Engineer: How can a small protein grip a site where a strand's backbone needs hydrogen-bond partners and oily side chains sit beside acidic loops? The target is a type III secretion system chaperone from Pleionea sp. CnH1-48.

Target sequence: MDLFEHFKSISLEFAERTKLSAFDFREREGFALSFEHIDINVGVRTERNELLAIAFINKFSDIDAEATYRKLLERNFLISDDISGAFGVTPGENIVTFSSKIELETAKAEDLYKLISLSCKTAFSWFKENTDEEVVEAVNIEADMPFGAMKI

Starting 70-residue minibinder: MARAKKAKNYDPALAALLPEEPADPEEVRRRVERNLRRGFAVLHFLKPEDGSEPEVYLVETIEEARELLQ

Predicted structure:
């Protein structure tokens, strides 16, 4: 089975079911759902048989870092039994993330939809809890993404 | 003319998951452009200024991002 072609196939079916016609990433590694403050990237690590969603949720200052790290660790403990995903931070950028993954070769469009829904709900819940009503800088990511052959 | 394709009749359940406060359009545009440069196609969810239903645009090129997010 060509795992990348499988990813494209279930993504096209997902797009059809959600009425996102004209969706084609033939020459692309994956796709992103881009919102005002939050960015969710959907891609694959074919060598690991993984379909990933990574939400980039909010920046935090160095002053807030210790408290943020503690909260993220505590949240990961609380969700560990029920949710197949984890909070984290980007290397060197102080951006809160939520990553979740499913097995690629057995995934169907419904599983992709569920993965995206989990990522969205989790990201927006964290965002609302952990940011003020004041204008928040849109997340911009400089670090390389952990998709395709980018991993060590 | 480089215009992002608007998704027609998108599933409202997907859009309803994610109400958002407005952000600086230039920052949003830079983020979309960066995703495109990293090799990701972008589905951009836009809340119209008049409060109507969110719109979803497929953004495939830098030029489309610039036109959409001025």
């Amino acid at each position: 089975m060509d795992l990348f072609e499988h990813f494209k196939s279930i993504s096209l079916e997902f797009a059809e079911r959600t009425k996102l016609s004209a969706f084609d990433f033939r020459e692309r590694e994956g796709f992103a759902l881009s919102f005002e403050h939050i960015d969710i990237n959907v891609g694959v690590r074919t060598e690991r048989n993984e379909l990933l969603a990574i939400a980039f949720i909010n920046k935090f200052s160095d002053i807030d870092a210790e408290a943020t790290y503690r909260k993220l660790l505590e949240r990961n403990f609380l969700i560990s039994d029920d949710i197949s995903g984890a909070f984290g931070v980007t290397p060197g950028e102080n951006i809160v993330t939520f990553s979740s993954k499913i097995e690629l070769e057995t995934a169907k469009a419904e599983d992709l939809y569920k993965l995206i829904s989990l990522s969205c709900k989790t990201a927006f819940s964290w965002f609302k809890e952990n940011t003020d009503e004041e204008v928040v800088e849109a997340v911009n990511i400089e670090a390389d993404m952990p998709f395709g052959a980018m991993k060590i | 003319m480089a215009r992002a394709k608007k998704a027609k009749n998108y599933d409202p359940a997907l859009a309803a998951l994610l109400p958002e406060e407005p952000a600086d359009p230039e920052e949003v545009r830079r983020r979309v452009e960066r995703n495109l440069r990293r090799g990701f196609a972008v589905l951009h969810f836009l809340k119209p200024e008049d409060g109507s239903e969110p719109e979803v645009y497929l953004v495939e090129t830098i030029e489309e991002a610039r036109e959409l997010l001025q």

Analyst: Every structure and outcome here is a computed prediction, plausible but not confirmed by measurement. Each variant is compared with the incumbent, the best design so far.

Engineer: What does N35L do in the binder's second helix?

Analyst: It scores level with the start. Leucine trades a hydrogen bond to target Asp39 for packing against that residue and target Ala32, apparently an even exchange.

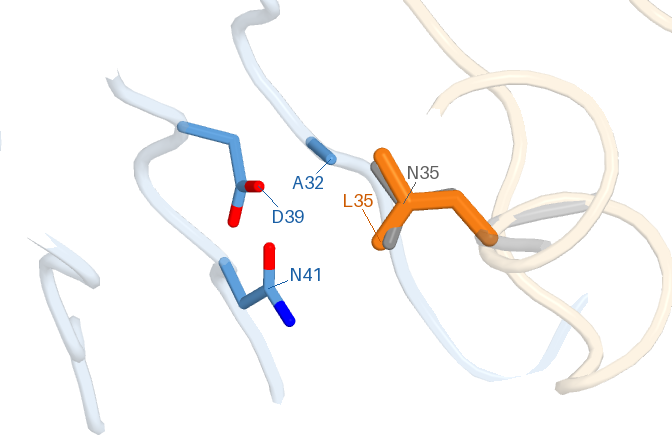
N35L with target Ala32, Asp39 and Asn41, showing the old side chain in gray, the new in orange and the target in blue. Each close-up shows one of several predicted models, with close polar atoms joined by dashes; the discussion ignores those that don't recur across predictions.

Engineer: And E20W, in a loop?

Analyst: The predicted effect is neutral. Neither glutamate nor tryptophan keeps steady contact with the target, so the large ring probably finds nothing to cover.

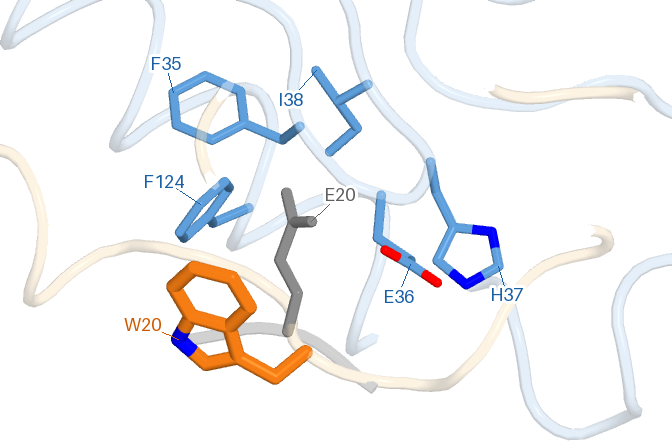
E20W with target Phe35, Glu36 and His37.

Engineer: What about loop mutation A23T with R34H in the second helix?

Analyst: The pair scores far below the incumbent. Binder Thr23 keeps alanine's contacts with target Glu36, but His34 loses arginine's hydrogen bond to target Asn140 and salt bridge to target Glu142. Histidine's shorter reach may matter, though neither mutation is isolated.

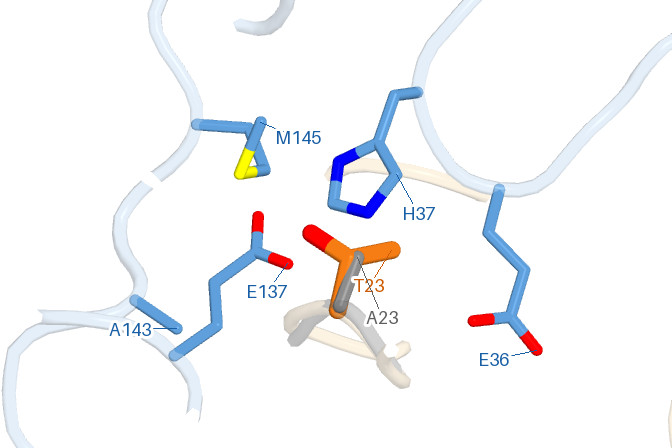
A23T with target Glu36, His37 and Glu137.

Engineer: How does A41V fare in the first strand?

Analyst: It is a better predicted binder and becomes the incumbent. Backbone hydrogen bonds to target Gly30 and Ala32 persist, while packing shifts from target Arg28 to Phe23, Phe25 and Phe31. Valine suits strands, and its extra methyl groups likely fit this aromatic cluster.

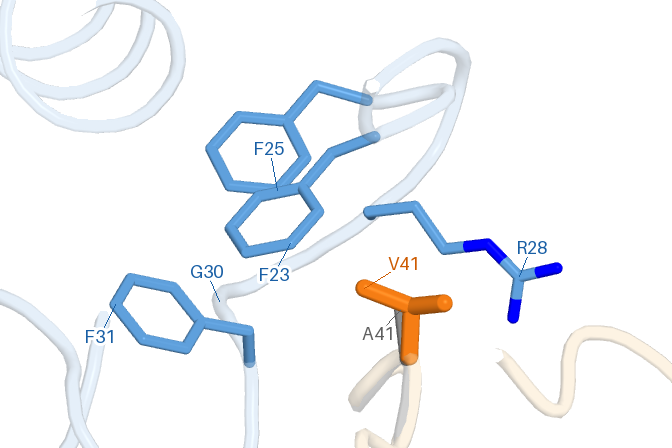
A41V with target Phe23, Phe25, Arg28 and Phe31.

Engineer: And L46I, farther along that strand?

Analyst: It ties with the incumbent. Neither side chain steadily touches the target, and the swap preserves size and hydrophobicity.

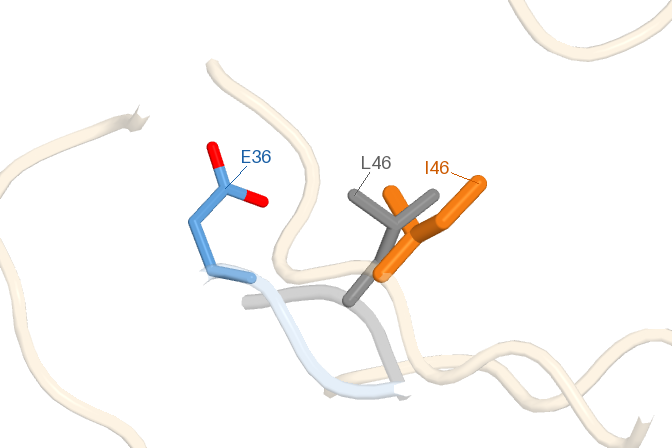
L46I with target Glu36.

Engineer: What happens with A23L in the loop?

Analyst: The predicted effect is strongly negative. Leucine lies against target Glu36, His37 and Ala138, but alanine's backbone hydrogen bond to that glutamate disappears. The added bulk may displace the loop.

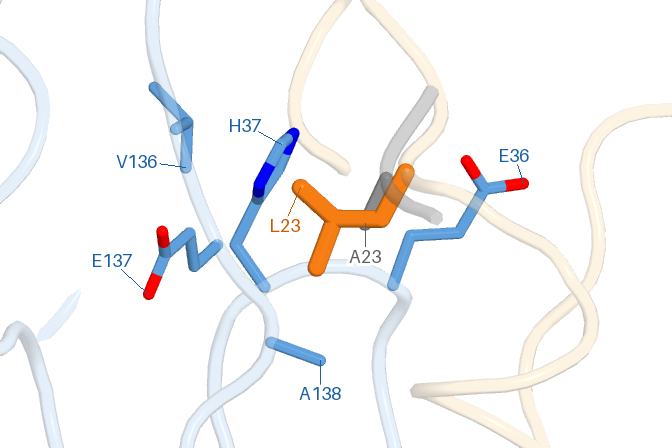
A23L with target Glu36, His37 and Ala138.

Engineer: What if L46E puts a charge on the first strand?

Analyst: It scores below the incumbent. Like leucine, glutamate has no steady target contact, so direct contacts don't explain this. Binder Arg31 and Arg38 lose hydrogen bonds to target Ser34 and Ile141, respectively, suggesting an indirect effect.

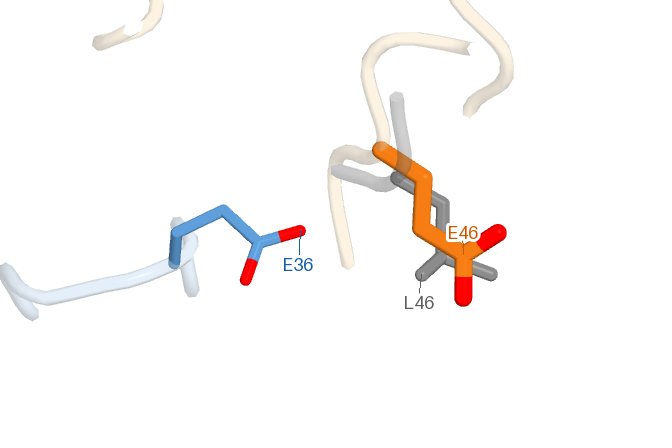
L46E with target Glu36.

Engineer: And V28F in the second helix with F40K in the first strand?

Analyst: That variant is a far poorer predicted binder, with no reliable placement on the target. In the incumbent, Val28 grazes target Glu36 and Ala138, while binder Phe40 rests against target Glu29, Gly30, Phe31, Asn41 and Phe147. Losing that broad aromatic contact could hurt, as could crowding the helix.

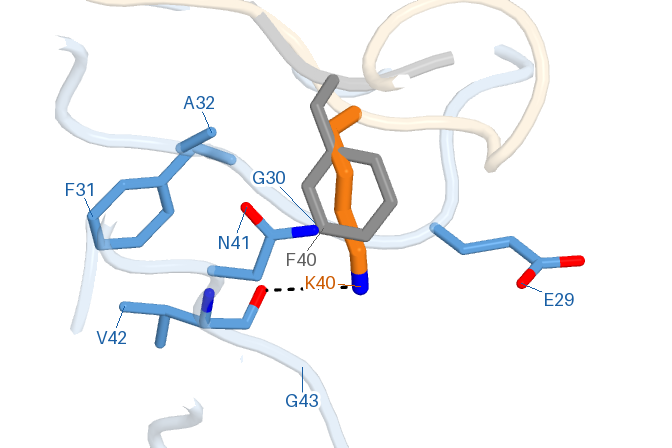
F40K with target Glu29, Gly30, Phe31 and Asn41.

Engineer: How about the loop mutations E21V and G39A?

Analyst: Together they score far below the incumbent, and the binding arrangement becomes uncertain. Binder Glu21 and Gly39 ordinarily hydrogen-bond through their backbones to target His37 and Glu29, respectively. Glycine may allow a turn that alanine resists, but valine could also distort its loop.

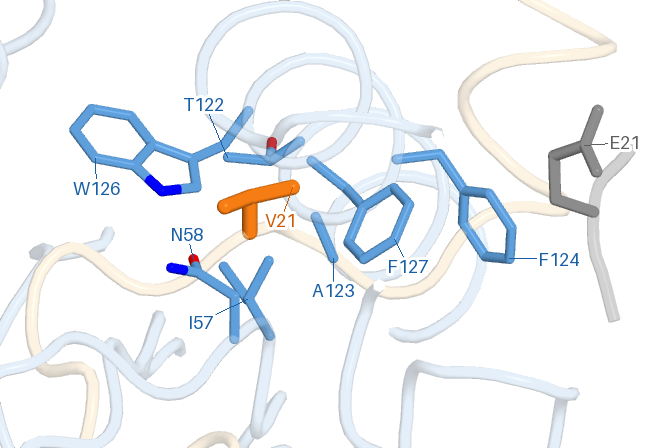
E21V, overlaid on the earlier design's pose, with target Phe124, Trp126 and Phe127.

Engineer: What does L18V do, just after the first helix?

Analyst: The prediction is essentially unchanged. Both residues contact target Phe35, so the smaller hydrophobic side chain seems sufficient.

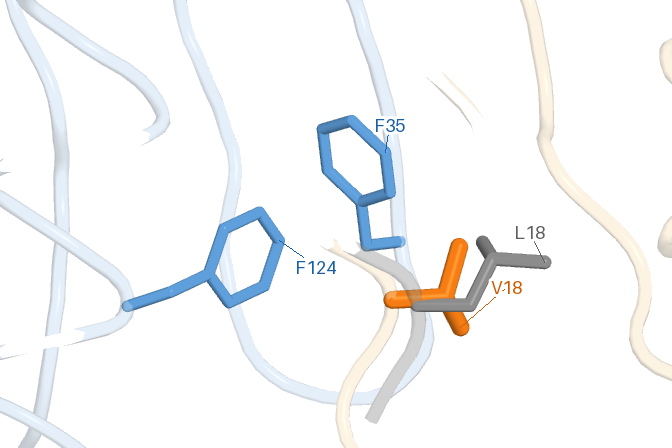
L18V with target Phe35 and Phe124.

Engineer: And reversing a loop charge with E21K?

Analyst: It scores about the same. Lysine keeps the backbone hydrogen bond to target His37, removes a like-charge pairing with target Glu133 and bonds to that residue's backbone. These apparent gains bring no advantage, perhaps because water competes for such contacts.

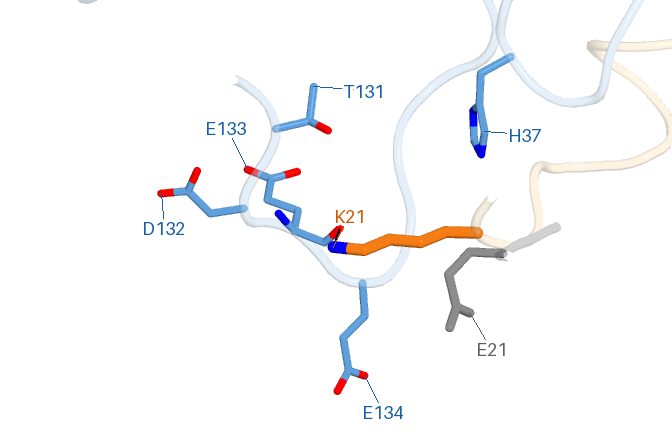
E21K with target His37, Glu133 and Glu134.

Engineer: What about L17F in the first helix together with E21Q?

Analyst: The predicted effect is positive, and both join A41V in the incumbent. Where leucine touches only target Phe124, phenylalanine also reaches target Phe35, Cys120 and Lys121. Glutamine keeps the backbone bond to target His37 without a negative charge near target Glu133. The ring plausibly fills space between the target's strand and helix, but the credit belongs to the pair.

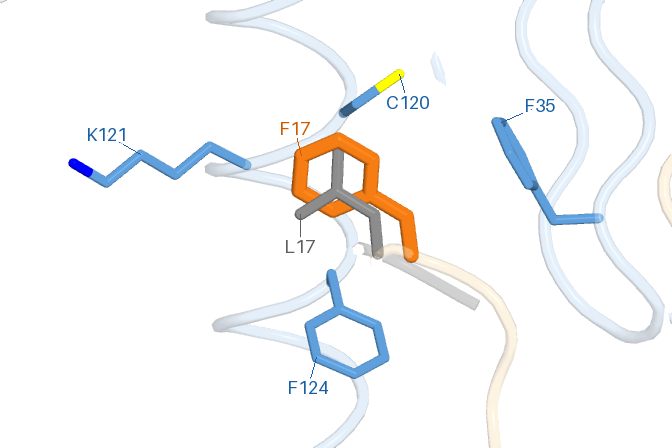
L17F with target Phe35, Cys120, Lys121 and Phe124.

Engineer: And L14Q in the first helix with F45P in the first strand?

Analyst: This is a much poorer predicted binder, lacking a dependable docked structure. The incumbent's Leu14 contacts target Thr18 and Leu20, and its Phe45 covers target Leu33 and Phe35 while pairing backbones with target Ser34. Proline has no amide hydrogen for strand pairing, and glutamine makes an oily contact polar. Either could be responsible.

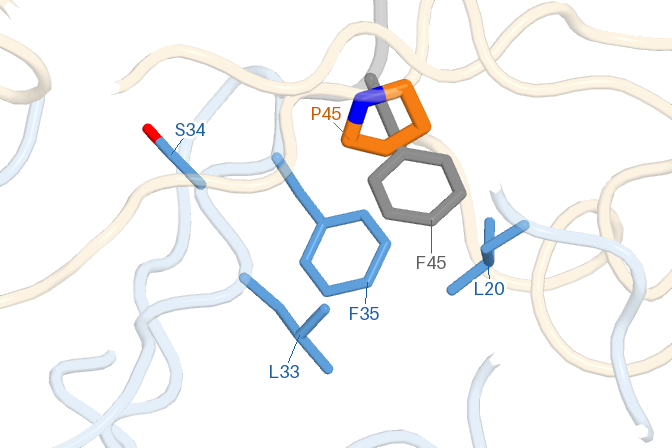
F45P with target Leu33, Ser34 and Phe35.

Engineer: How does A16I fare in the first helix?

Analyst: Its predicted effect is negative. Alanine only brushes target Phe124, and isoleucine makes no lasting contact. That small difference leaves the decline unexplained.

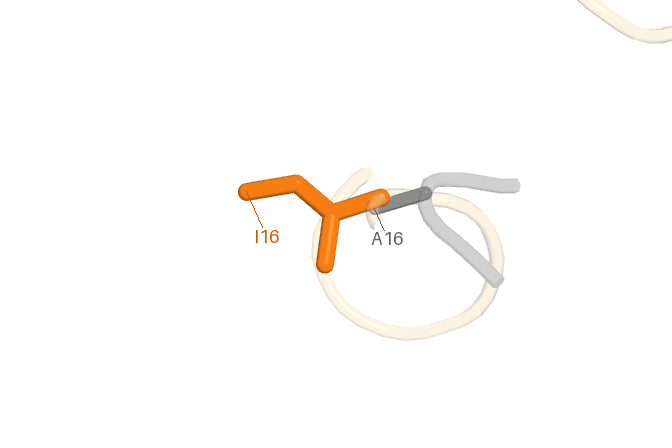
A16I, with no target residue near enough to draw.

Engineer: And V32K in the second helix?

Analyst: It scores far below the incumbent, and its position on the target is unresolved. Valine makes only glancing contact with target Ser34, so it may mainly support the binder's own fold, where a long, charged side chain could be disruptive.

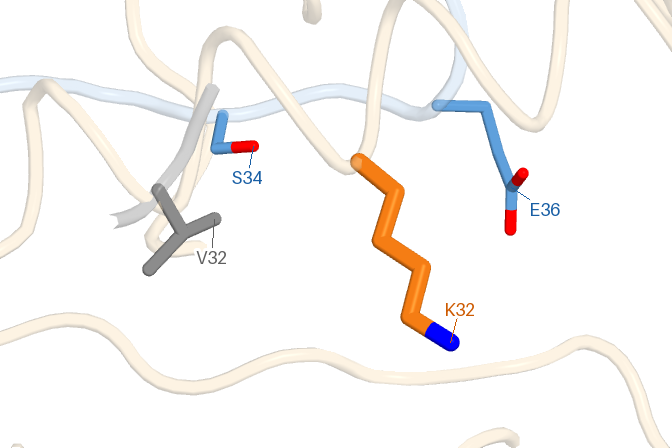
V32K, overlaid on the earlier design's pose, with target Ser34 and Glu36.

Engineer: What about R31K, next door?

Analyst: The predicted effect is neutral, so arginine stays. Lysine preserves the salt bridge to target Asp39 and the hydrogen bond to target Glu36's backbone, suggesting that either positive side chain serves.

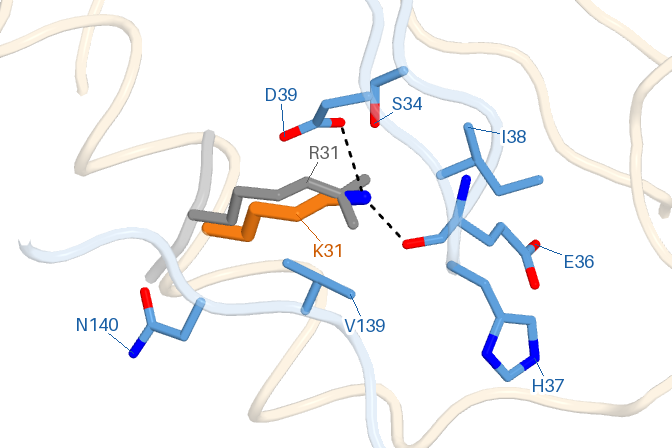
R31K with target Glu36, Asp39 and Val139.

Engineer: What does L43T do in the first strand?

Analyst: It scores above the incumbent and is carried forward. Threonine gives up leucine's contact with target Phe23 but retains packing against target Leu20 and Leu33 and backbone bonds to target Ala32 and Ser34. Binder Pro22 also gains a backbone hydrogen bond to target His37. Threonine branches close to the backbone and favors strands, which may steady the pairing.

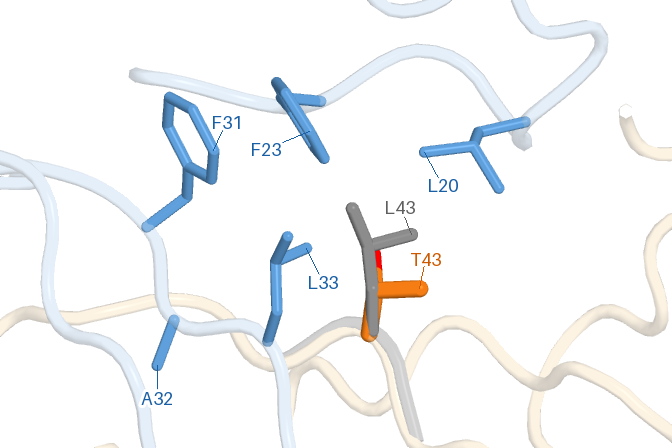
L43T with target Leu20, Phe23, Ala32 and Leu33.

Engineer: And L14T in the first helix with H44N in the first strand?

Analyst: The predicted effect is strongly negative, leaving no trustworthy bound arrangement. Threonine may cover target Thr18 and Leu20 less well than leucine, and asparagine may not reproduce histidine's hydrogen bond and packing with target Ser34. Their contributions can't be separated.

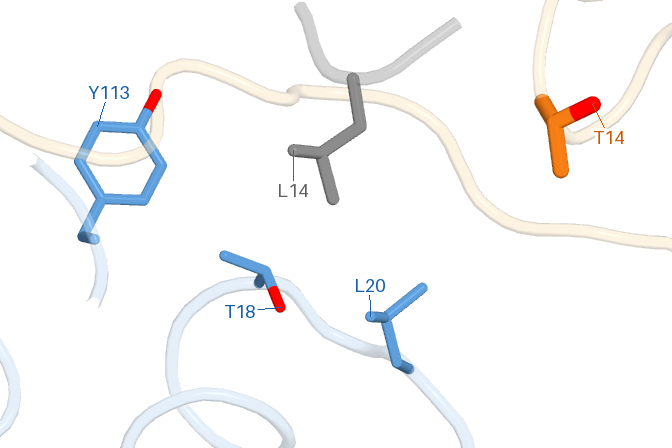
L14T, overlaid on the earlier design's pose, with target Thr18, Leu20 and Tyr113.

Engineer: Which design is best overall?

Analyst: The one carrying L17F, E21Q, A41V and L43T. It is a far better predicted binder than the start, with a confidently modelled interface.

Final sequence: MARAKKAKNYDPALAAFLPEQPADPEEVRRRVERNLRRGFVVTHFLKPEDGSEPEVYLVETIEEARELLQ

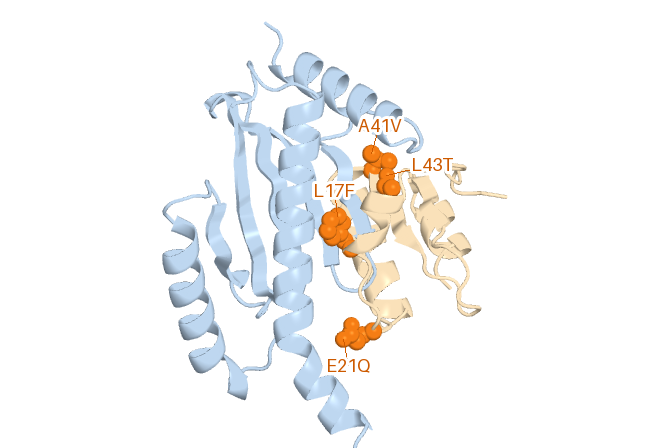
The final complex, with the target pale blue, the binder pale orange and side chains that differ from the start as orange spheres.

Engineer: So what does this target want from a binder?

Analyst: The predictions favor a strand paired with the target's backbone from Gly30 to Ser34. On the binder, that strand carries compact, branched residues: Val41 against target Phe23 and Phe31, and Thr43 against target Leu20 and Leu33. They also favor binder Phe17 between target Phe35 and Phe124, at least alongside Gln21, and a small residue at binder position 23. Either arginine or lysine at binder position 31 suits target Asp39.

The predictions argue against lysine at binder position 32, glutamate at 46 and isoleucine at 16, although these positions scarcely meet the target. They also support keeping binder Leu14, Arg34, Gly39, Phe40, His44 and Phe45, though that evidence comes only from paired mutations. Overall, they favor side chains that fit the hydrophobic patches while leaving the backbone hydrogen bonds intact.